Interviewer: Which surface of the target does the binder cover?

Designer: The target is the protein component of ribonuclease P from an Actinomycetota bacterium. The binder, a 63-residue minibinder, lays its second and third helices and its tail over a helix near the target's N-terminus and the neighbouring strands and loops. Every structure and binding verdict here comes from computation, not from experiment.

Interviewer: The target sequence is MIGRLQRRSDFTRLTEEGTYVRFGGLWCRMIADSHLEQPQVGYAIGRSFGGAVQRNRMRRRLRVLLHTHADQLRPGLYLVGAQTSLLTASPADLGRAVDGLLHGITKHYE

The starting binder is EEEILELIRKRFNELKESGDDEELFQYLSAVAQIAKKGGDSLSKLVKELEDEFAKEHGIEIED

Modelled complex:
């Protein structure tokens, strides 16, 4: 299960601390925290991705891919963003970027 | 100092307008880490910038 990053204090925690991971045009700021029940994920997709419809589409694409691999994420706080080069990424290309990002994230657990 | 706060706000706005969300967040994070060690004025500004970042990126945060 993956939840939504929604508490102000959790967002502040990510800005003040946490680790940075980057792969394939994706980036992530993360804090692993076993006291949380599940991963809490936010998506930093801004107006450089276009209008509201385009931004919501990118958020949904990332959310679906992360949910598919939810068992690889430990409980914690995650902010996921993307460089605009991924705006027109094929499903296969975006999938590879997410796979690489997850590999980088899971290496920080060890 | 008020001059320092104005410069931080100006730089944040420049990065926001550039569309580079990654650099914007990295700047916000750097300022937030300084504010953790600094005075109340910087901490208040950081809270404002965090709210602006969240709003600009569709991150719905609650108190």

Each step mutates the baseline, the best design so far. Where is the Q33L, E60D, D63N variant predicted to land relative to it?

Designer: Below it. Binder Leu33, in helix 2, rests on target Glu16 as the glutamine does. In the tail, however, the shorter Asp60 loses the salt bridge to target Arg4, and neutral Asn63 loses the one to Arg8. Weaker charge pairing may be the cost.

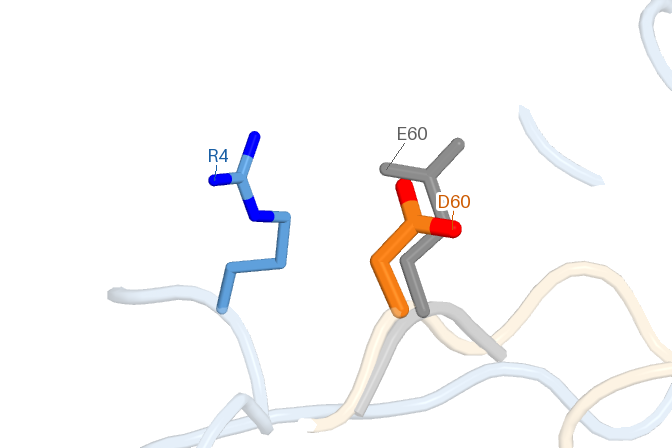
E60D beside target Arg4, with the old side chain gray, the new one orange and target residues blue. These views use one predicted model apiece and draw its polar contacts as dashes; the discussion ignores those that don't recur across predictions.

Interviewer: Does the E22K, F25Y, E62S variant hold on to the target more tightly?

Designer: Seemingly not; its predicted grip loosens. Binder Glu22, in helix 2, pairs with target Arg22 and hydrogen-bonds to Tyr20 and Gln83. Lysine gives that up and puts positive charge beside the arginine, a likely penalty. Binder Tyr25 gains hydrogen bonds to target Thr15 but loses the phenylalanine's contact with Phe11. Ser62 keeps the tail's backbone bonds.

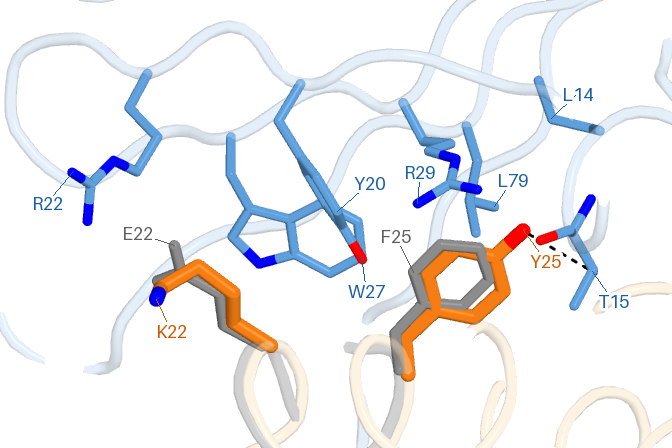
F25Y and E22K among target Thr15, Tyr20, Arg22 and Trp27.

Interviewer: How would you classify the effect of G19N, I61Q and E62Y on affinity?

Designer: Neutral, by prediction, so the baseline stays. In a binder loop, Asn19 trades a backbone hydrogen bond to target Ser48 for simple contact. Gln61 keeps touching target Arg8 but leaves Gln6, which Tyr62 now leans on. Position 62 still bonds to both through its backbone, which may explain the tolerance.

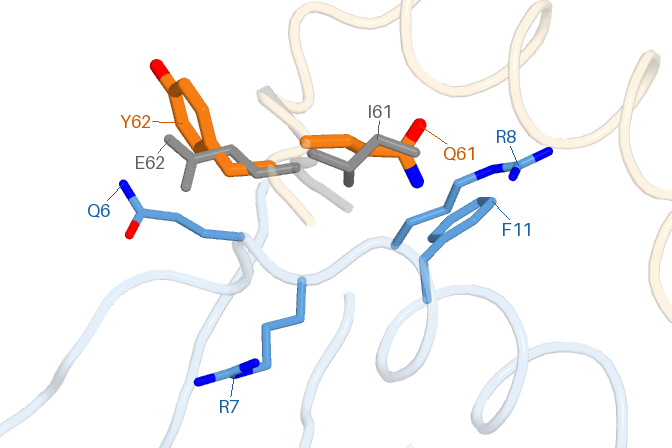
E62Y and I61Q near target Gln6, Arg7, Arg8 and Phe11.

Interviewer: What happens to binding with D21Q, E22S and S29A?

Designer: It is predicted to go down. Along binder helix 2, Gln21 moves its hydrogen bond from the backbone of target Gly46 to that of Ala82. Ser22 is too short and uncharged to replace the glutamate's bonds, and Ala29 lacks the hydroxyl for bonding to target Thr15 and Arg29. New backbone bonds elsewhere apparently do not compensate.

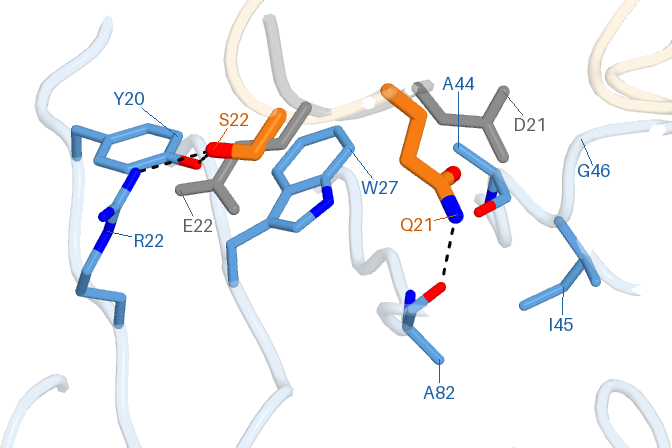
D21Q and E22S near target Tyr20, Arg22, Trp27, Gly46 and Ala82.

Interviewer: Categorise L7A, F25M and E60D.

Designer: Affinity-reducing, in the model. Binder position 7, in helix 1, has no lasting target contact either way. Met25 keeps most of the phenylalanine's neighbours but misses target Phe11, and Asp60 again drops the Arg4 salt bridge. A smaller residue at 7 might also loosen the binder's fold, so the cause stays open.

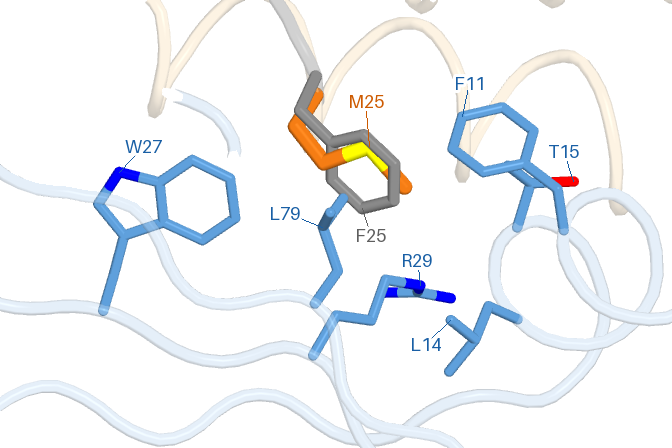
F25M among target Phe11, Thr15, Trp27, Arg29 and Leu79.

Interviewer: Where is the L28V, K36E, F53G variant expected to land?

Designer: Far below the baseline, with no reliable bound arrangement to inspect. In the baseline, binder Leu28 touches target Thr15, Lys36 touches Glu16, and Phe53, in helix 3, covers Phe11 and Ala44. Glycine removes that ring and tends to destabilise helices, while glutamate would face another acid. Either could contribute.

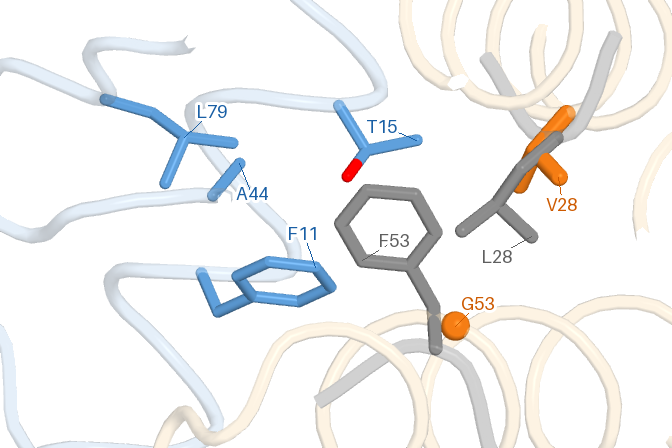
F53G and L28V with target Phe11, Thr15, Ala44 and Leu79.

Interviewer: Does the Q26F, A32N, E60Q variant hold on more tightly?

Designer: Seemingly not; the modelled grip loosens sharply. Binder Phe26 still lies against target Tyr20, and Gln60 loses the Arg4 salt bridge. Asn32 adds a hydrogen bond to target Thr15, while binder Glu50 stops packing there. Replacing the small alanine may crowd that spot, but the contacts hardly explain so large a drop.

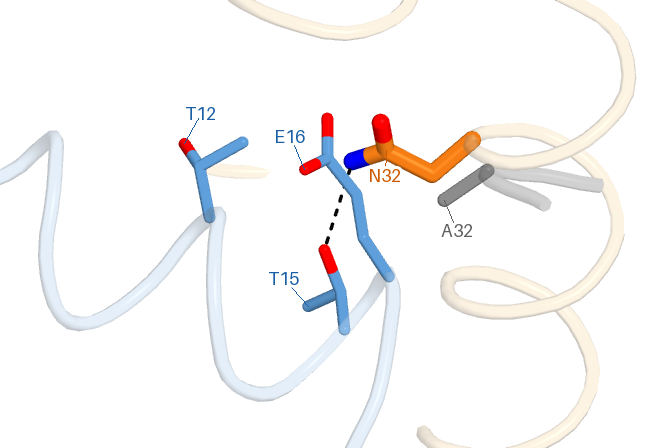
A32N beside target Thr12, Thr15 and Glu16.

Interviewer: Classify K47R, H57N and I61V.

Designer: Enhancing, by prediction, and all three enter the baseline. In binder helix 3, Lys47 only grazes target Arg8, whereas arginine forms a salt bridge with Glu16. Asn57 adds hydrogen bonds to the backbone of target Ile45 and Gly46, where histidine only packs; a compact polar residue seems to suit that exposed backbone. Val61 adds target Arg7 to its neighbours. The credit cannot be divided, and the gain comes despite binder Glu60 losing its Arg4 salt bridge.

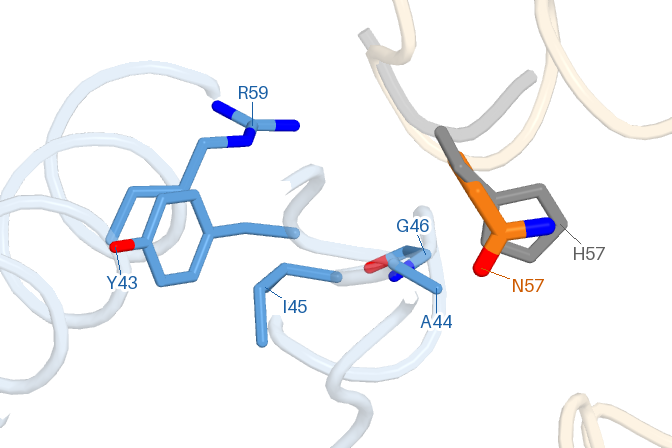
H57N against target Ala44, Ile45, Gly46 and Arg59.

Interviewer: What happens to binding with F25M, F53S and E56M?

Designer: It is expected to fall steeply. Binder Met25 loses target Trp27 and Arg29, Ser53 loses Ala44, and Met56 gives up a salt bridge to the target's Arg47. Binder residues 32, 33 and 36 also lose packing on target Thr15 and Glu16. Removing both rings plausibly undermines the hydrophobic centre of the interface.

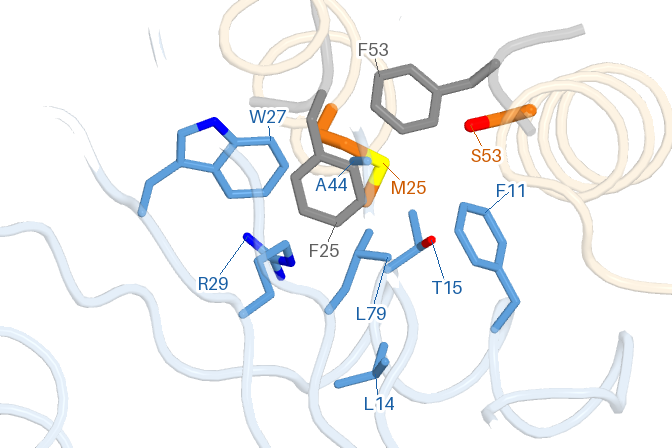
F25M and F53S around target Phe11, Trp27, Arg29, Ala44 and Leu79.

Interviewer: Categorise F53L, I59T and E62I.

Designer: Strongly affinity-reducing, as computed. Binder Leu53 reaches target Phe11 but not Ala44. In the tail, the smaller, more polar Thr59 lets go of target Ala44 and Leu79, and Ile62 loses the backbone bonds to Gln6 and Arg8. The salt bridge from binder Arg47 goes too, so several anchors seem to slip together.

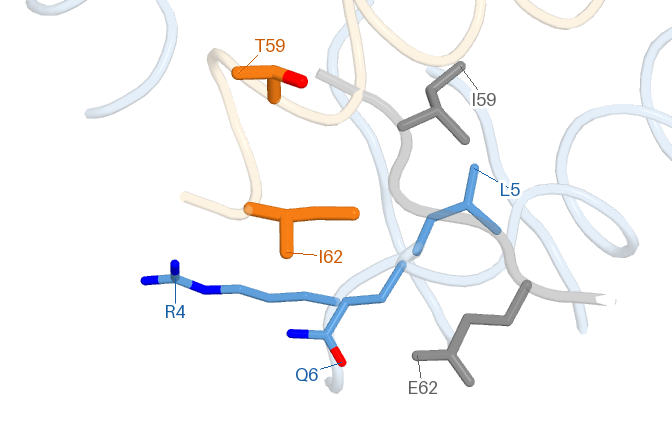
I59T and E62I near target Arg4, Leu5 and Gln6, with the old binder laid onto the new pose.

Interviewer: Where is the Q33R, K36I, E62H variant predicted to land?

Designer: Above the baseline, which now takes on all three. Binder Gln33 simply rests on target Glu16, but the longer arginine also hydrogen-bonds to the backbone of Glu16, Glu17 and Gly18. Backbone carbonyls at a helix end suit a positive donor, which may outweigh the nearby charge of target Arg29. Ile36 and His62 preserve the earlier contacts, making Arg33 the likeliest contributor, though it is never tested alone.

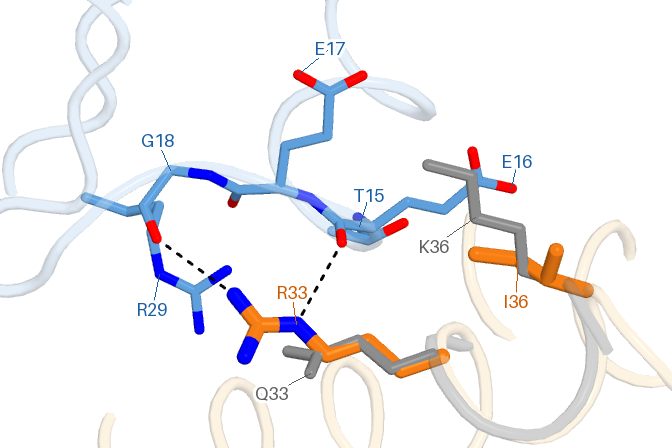
Q33R and K36I beside target Glu16, Glu17, Gly18 and Arg29.

Interviewer: Does the L28H, A32N, D51Y variant hold on more tightly?

Designer: Seemingly not; its predicted grip is far looser, and no trustworthy placement emerges. Binder Leu28 and Ala32 offer nonpolar surface to target Thr15, and both turn polar. Tyrosine at 51 cannot reproduce the aspartate's salt bridge to target Arg8. Asn32 now appears in two large drops, though always in company.

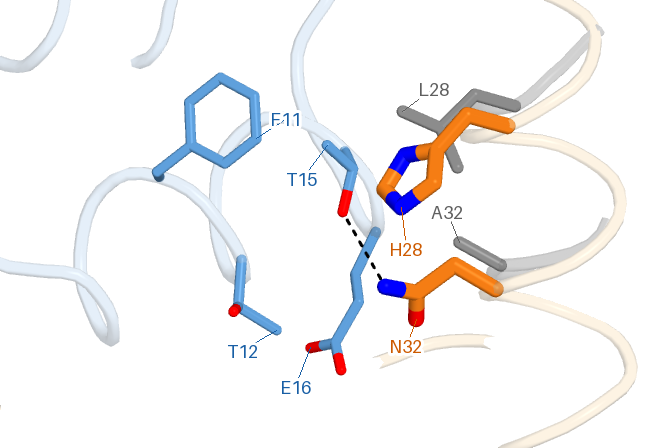
A32N and L28H with target Phe11, Thr12, Thr15 and Glu16.

Interviewer: Classify I36K, A54L and G58D.

Designer: Neutral in the prediction, so none is kept. Binder Lys36 forms salt bridges with target Glu16 and Glu17, and Asp58, in place of a glycine that scarcely makes contact, pairs with target Arg55 and Arg59. Leu54, in helix 3, packs against target Phe11, which alanine only brushes. But binder Glu50 loses packing on Thr15, and Asn57 a backbone bond to Ile45. Those losses may offset the gains, and exposed salt bridges often add little.

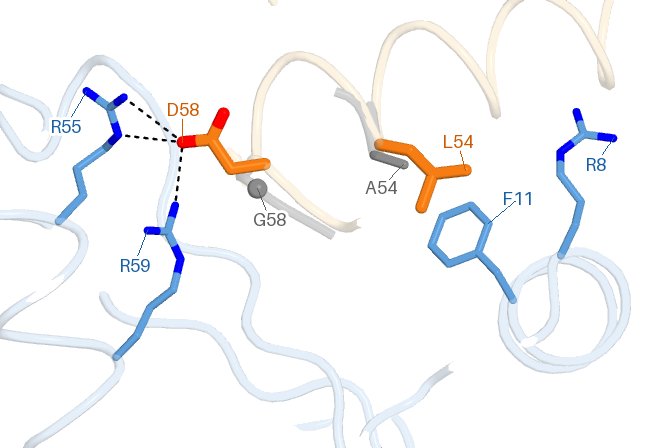
G58D and A54L near target Arg8, Phe11, Arg55 and Arg59.

Interviewer: What happens to binding with D21S, G39S and A54L?

Designer: It likely stays put, going by the model. Binder Ser21 swaps the aspartate's hydrogen bond to target Ser48 for one to the Gly46 backbone, and touches Ala44. Loop position 39 stays clear of the target. Leu54 repeats its gain at Phe11, with the same losses at binder Glu50 and Asn57. The baseline stands.

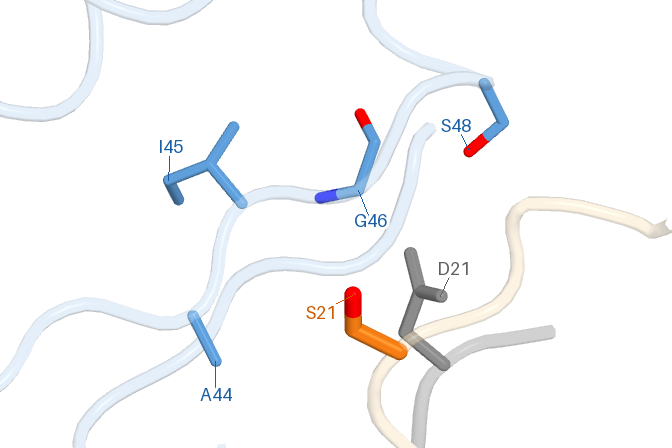
D21S near target Ala44, Ile45, Gly46 and Ser48.

Interviewer: Categorise E50Q, A54D and H62K.

Designer: Affinity-reducing, by a wide predicted margin. Binder Glu50 packs against target Phe11, Thr12 and Thr15 and hydrogen-bonds to both threonines; glutamine retains only the Thr15 bond. Asp54 puts a charge near the nonpolar Phe11, and Lys62 loses the backbone bond to Arg8. Both binder Phe25 and Phe53 come away from Phe11, suggesting a disturbed core.

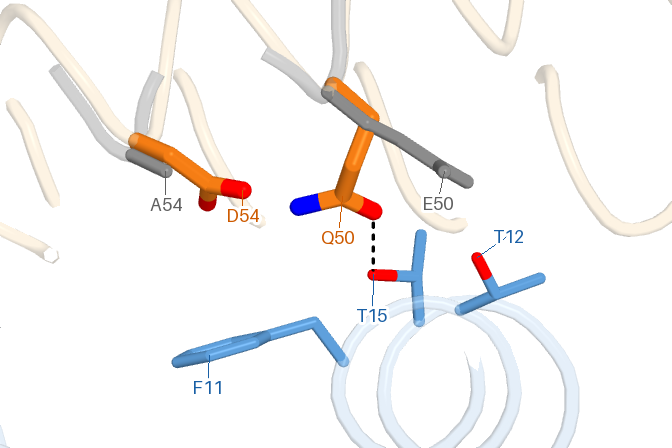
E50Q and A54D beside target Phe11, Thr12 and Thr15.

Interviewer: Where is the F25M, A54L, I59V variant expected to land?

Designer: On par, leaving the baseline unchanged. Binder Met25 loses target Arg29 but keeps Phe11, Thr15, Trp27 and Leu79. Val59 holds target Ala44 and Leu79 as isoleucine does, and Leu54 again reaches Phe11. Methionine can apparently serve at 25, so its earlier setbacks may depend on the accompanying mutations.

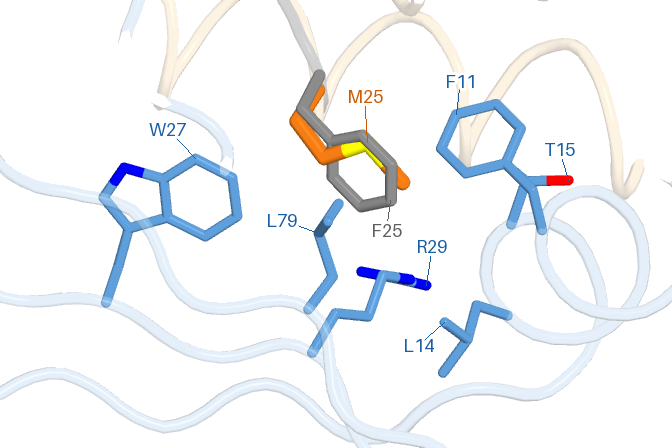
F25M with target Phe11, Thr15, Trp27, Arg29 and Leu79.

Interviewer: Does the K16M, Q26N, A54L variant hold on more tightly?

Designer: Seemingly not; the computed grip stays similar. Binder position 16, in helix 1, makes no persistent contact. The shorter Asn26 leaves target Tyr20 but keeps its hydrogen bond to Arg29. Leu54 once more gains Phe11 while binder Glu50 loses packing on Thr15, which looks like an even exchange.

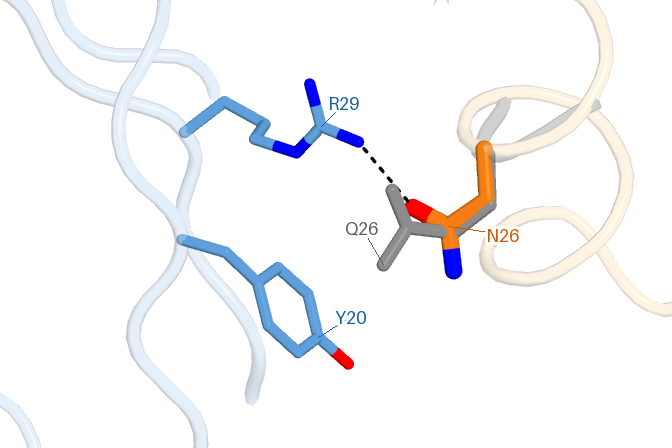
Q26N beside target Tyr20 and Arg29.

Interviewer: Which design comes out best overall?

Designer: The one carrying K47R, H57N and I61V together with Q33R, K36I and E62H. It is predicted to bind better than the start, with a confidently modelled interface.

Its sequence is EEEILELIRKRFNELKESGDDEELFQYLSAVARIAIKGGDSLSKLVRELEDEFAKENGIEVHD

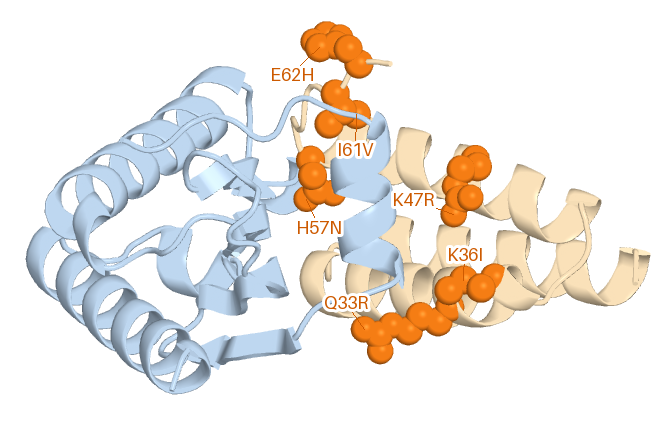
The whole final complex, with the target pale blue, the binder pale orange and side chains that differ from the start as orange spheres.

Interviewer: What does this target want from a binder?

Designer: The predictions favor a hydrophobic centre over target Phe11, Thr15, Trp27, Ala44 and Leu79. On the binder, that means phenylalanine at 53, phenylalanine or sometimes methionine at 25, leucine at 28, a small alanine at 32, and isoleucine or valine at 59.

Around it, they favor binder Glu22 facing target Arg22, Ser29 and Glu50 bonding to Thr15, and acids at 51 and 63 facing Arg8. Binder arginines at 33 and 47 suit the region of target Glu16, Asn57 suits the backbone of Ile45 and Gly46, and position 62 accepts several side chains provided its backbone pairing survives.

They argue against shrinking binder Phe53, putting polar residues at 28, 32 or 59, placing a charge at 54, or replacing Glu22 or Glu50. Extra bulk at 54 and extra salt bridges at the rim bring no clear predicted gain. Since the mutations all come in groups, each of these preferences remains an inference.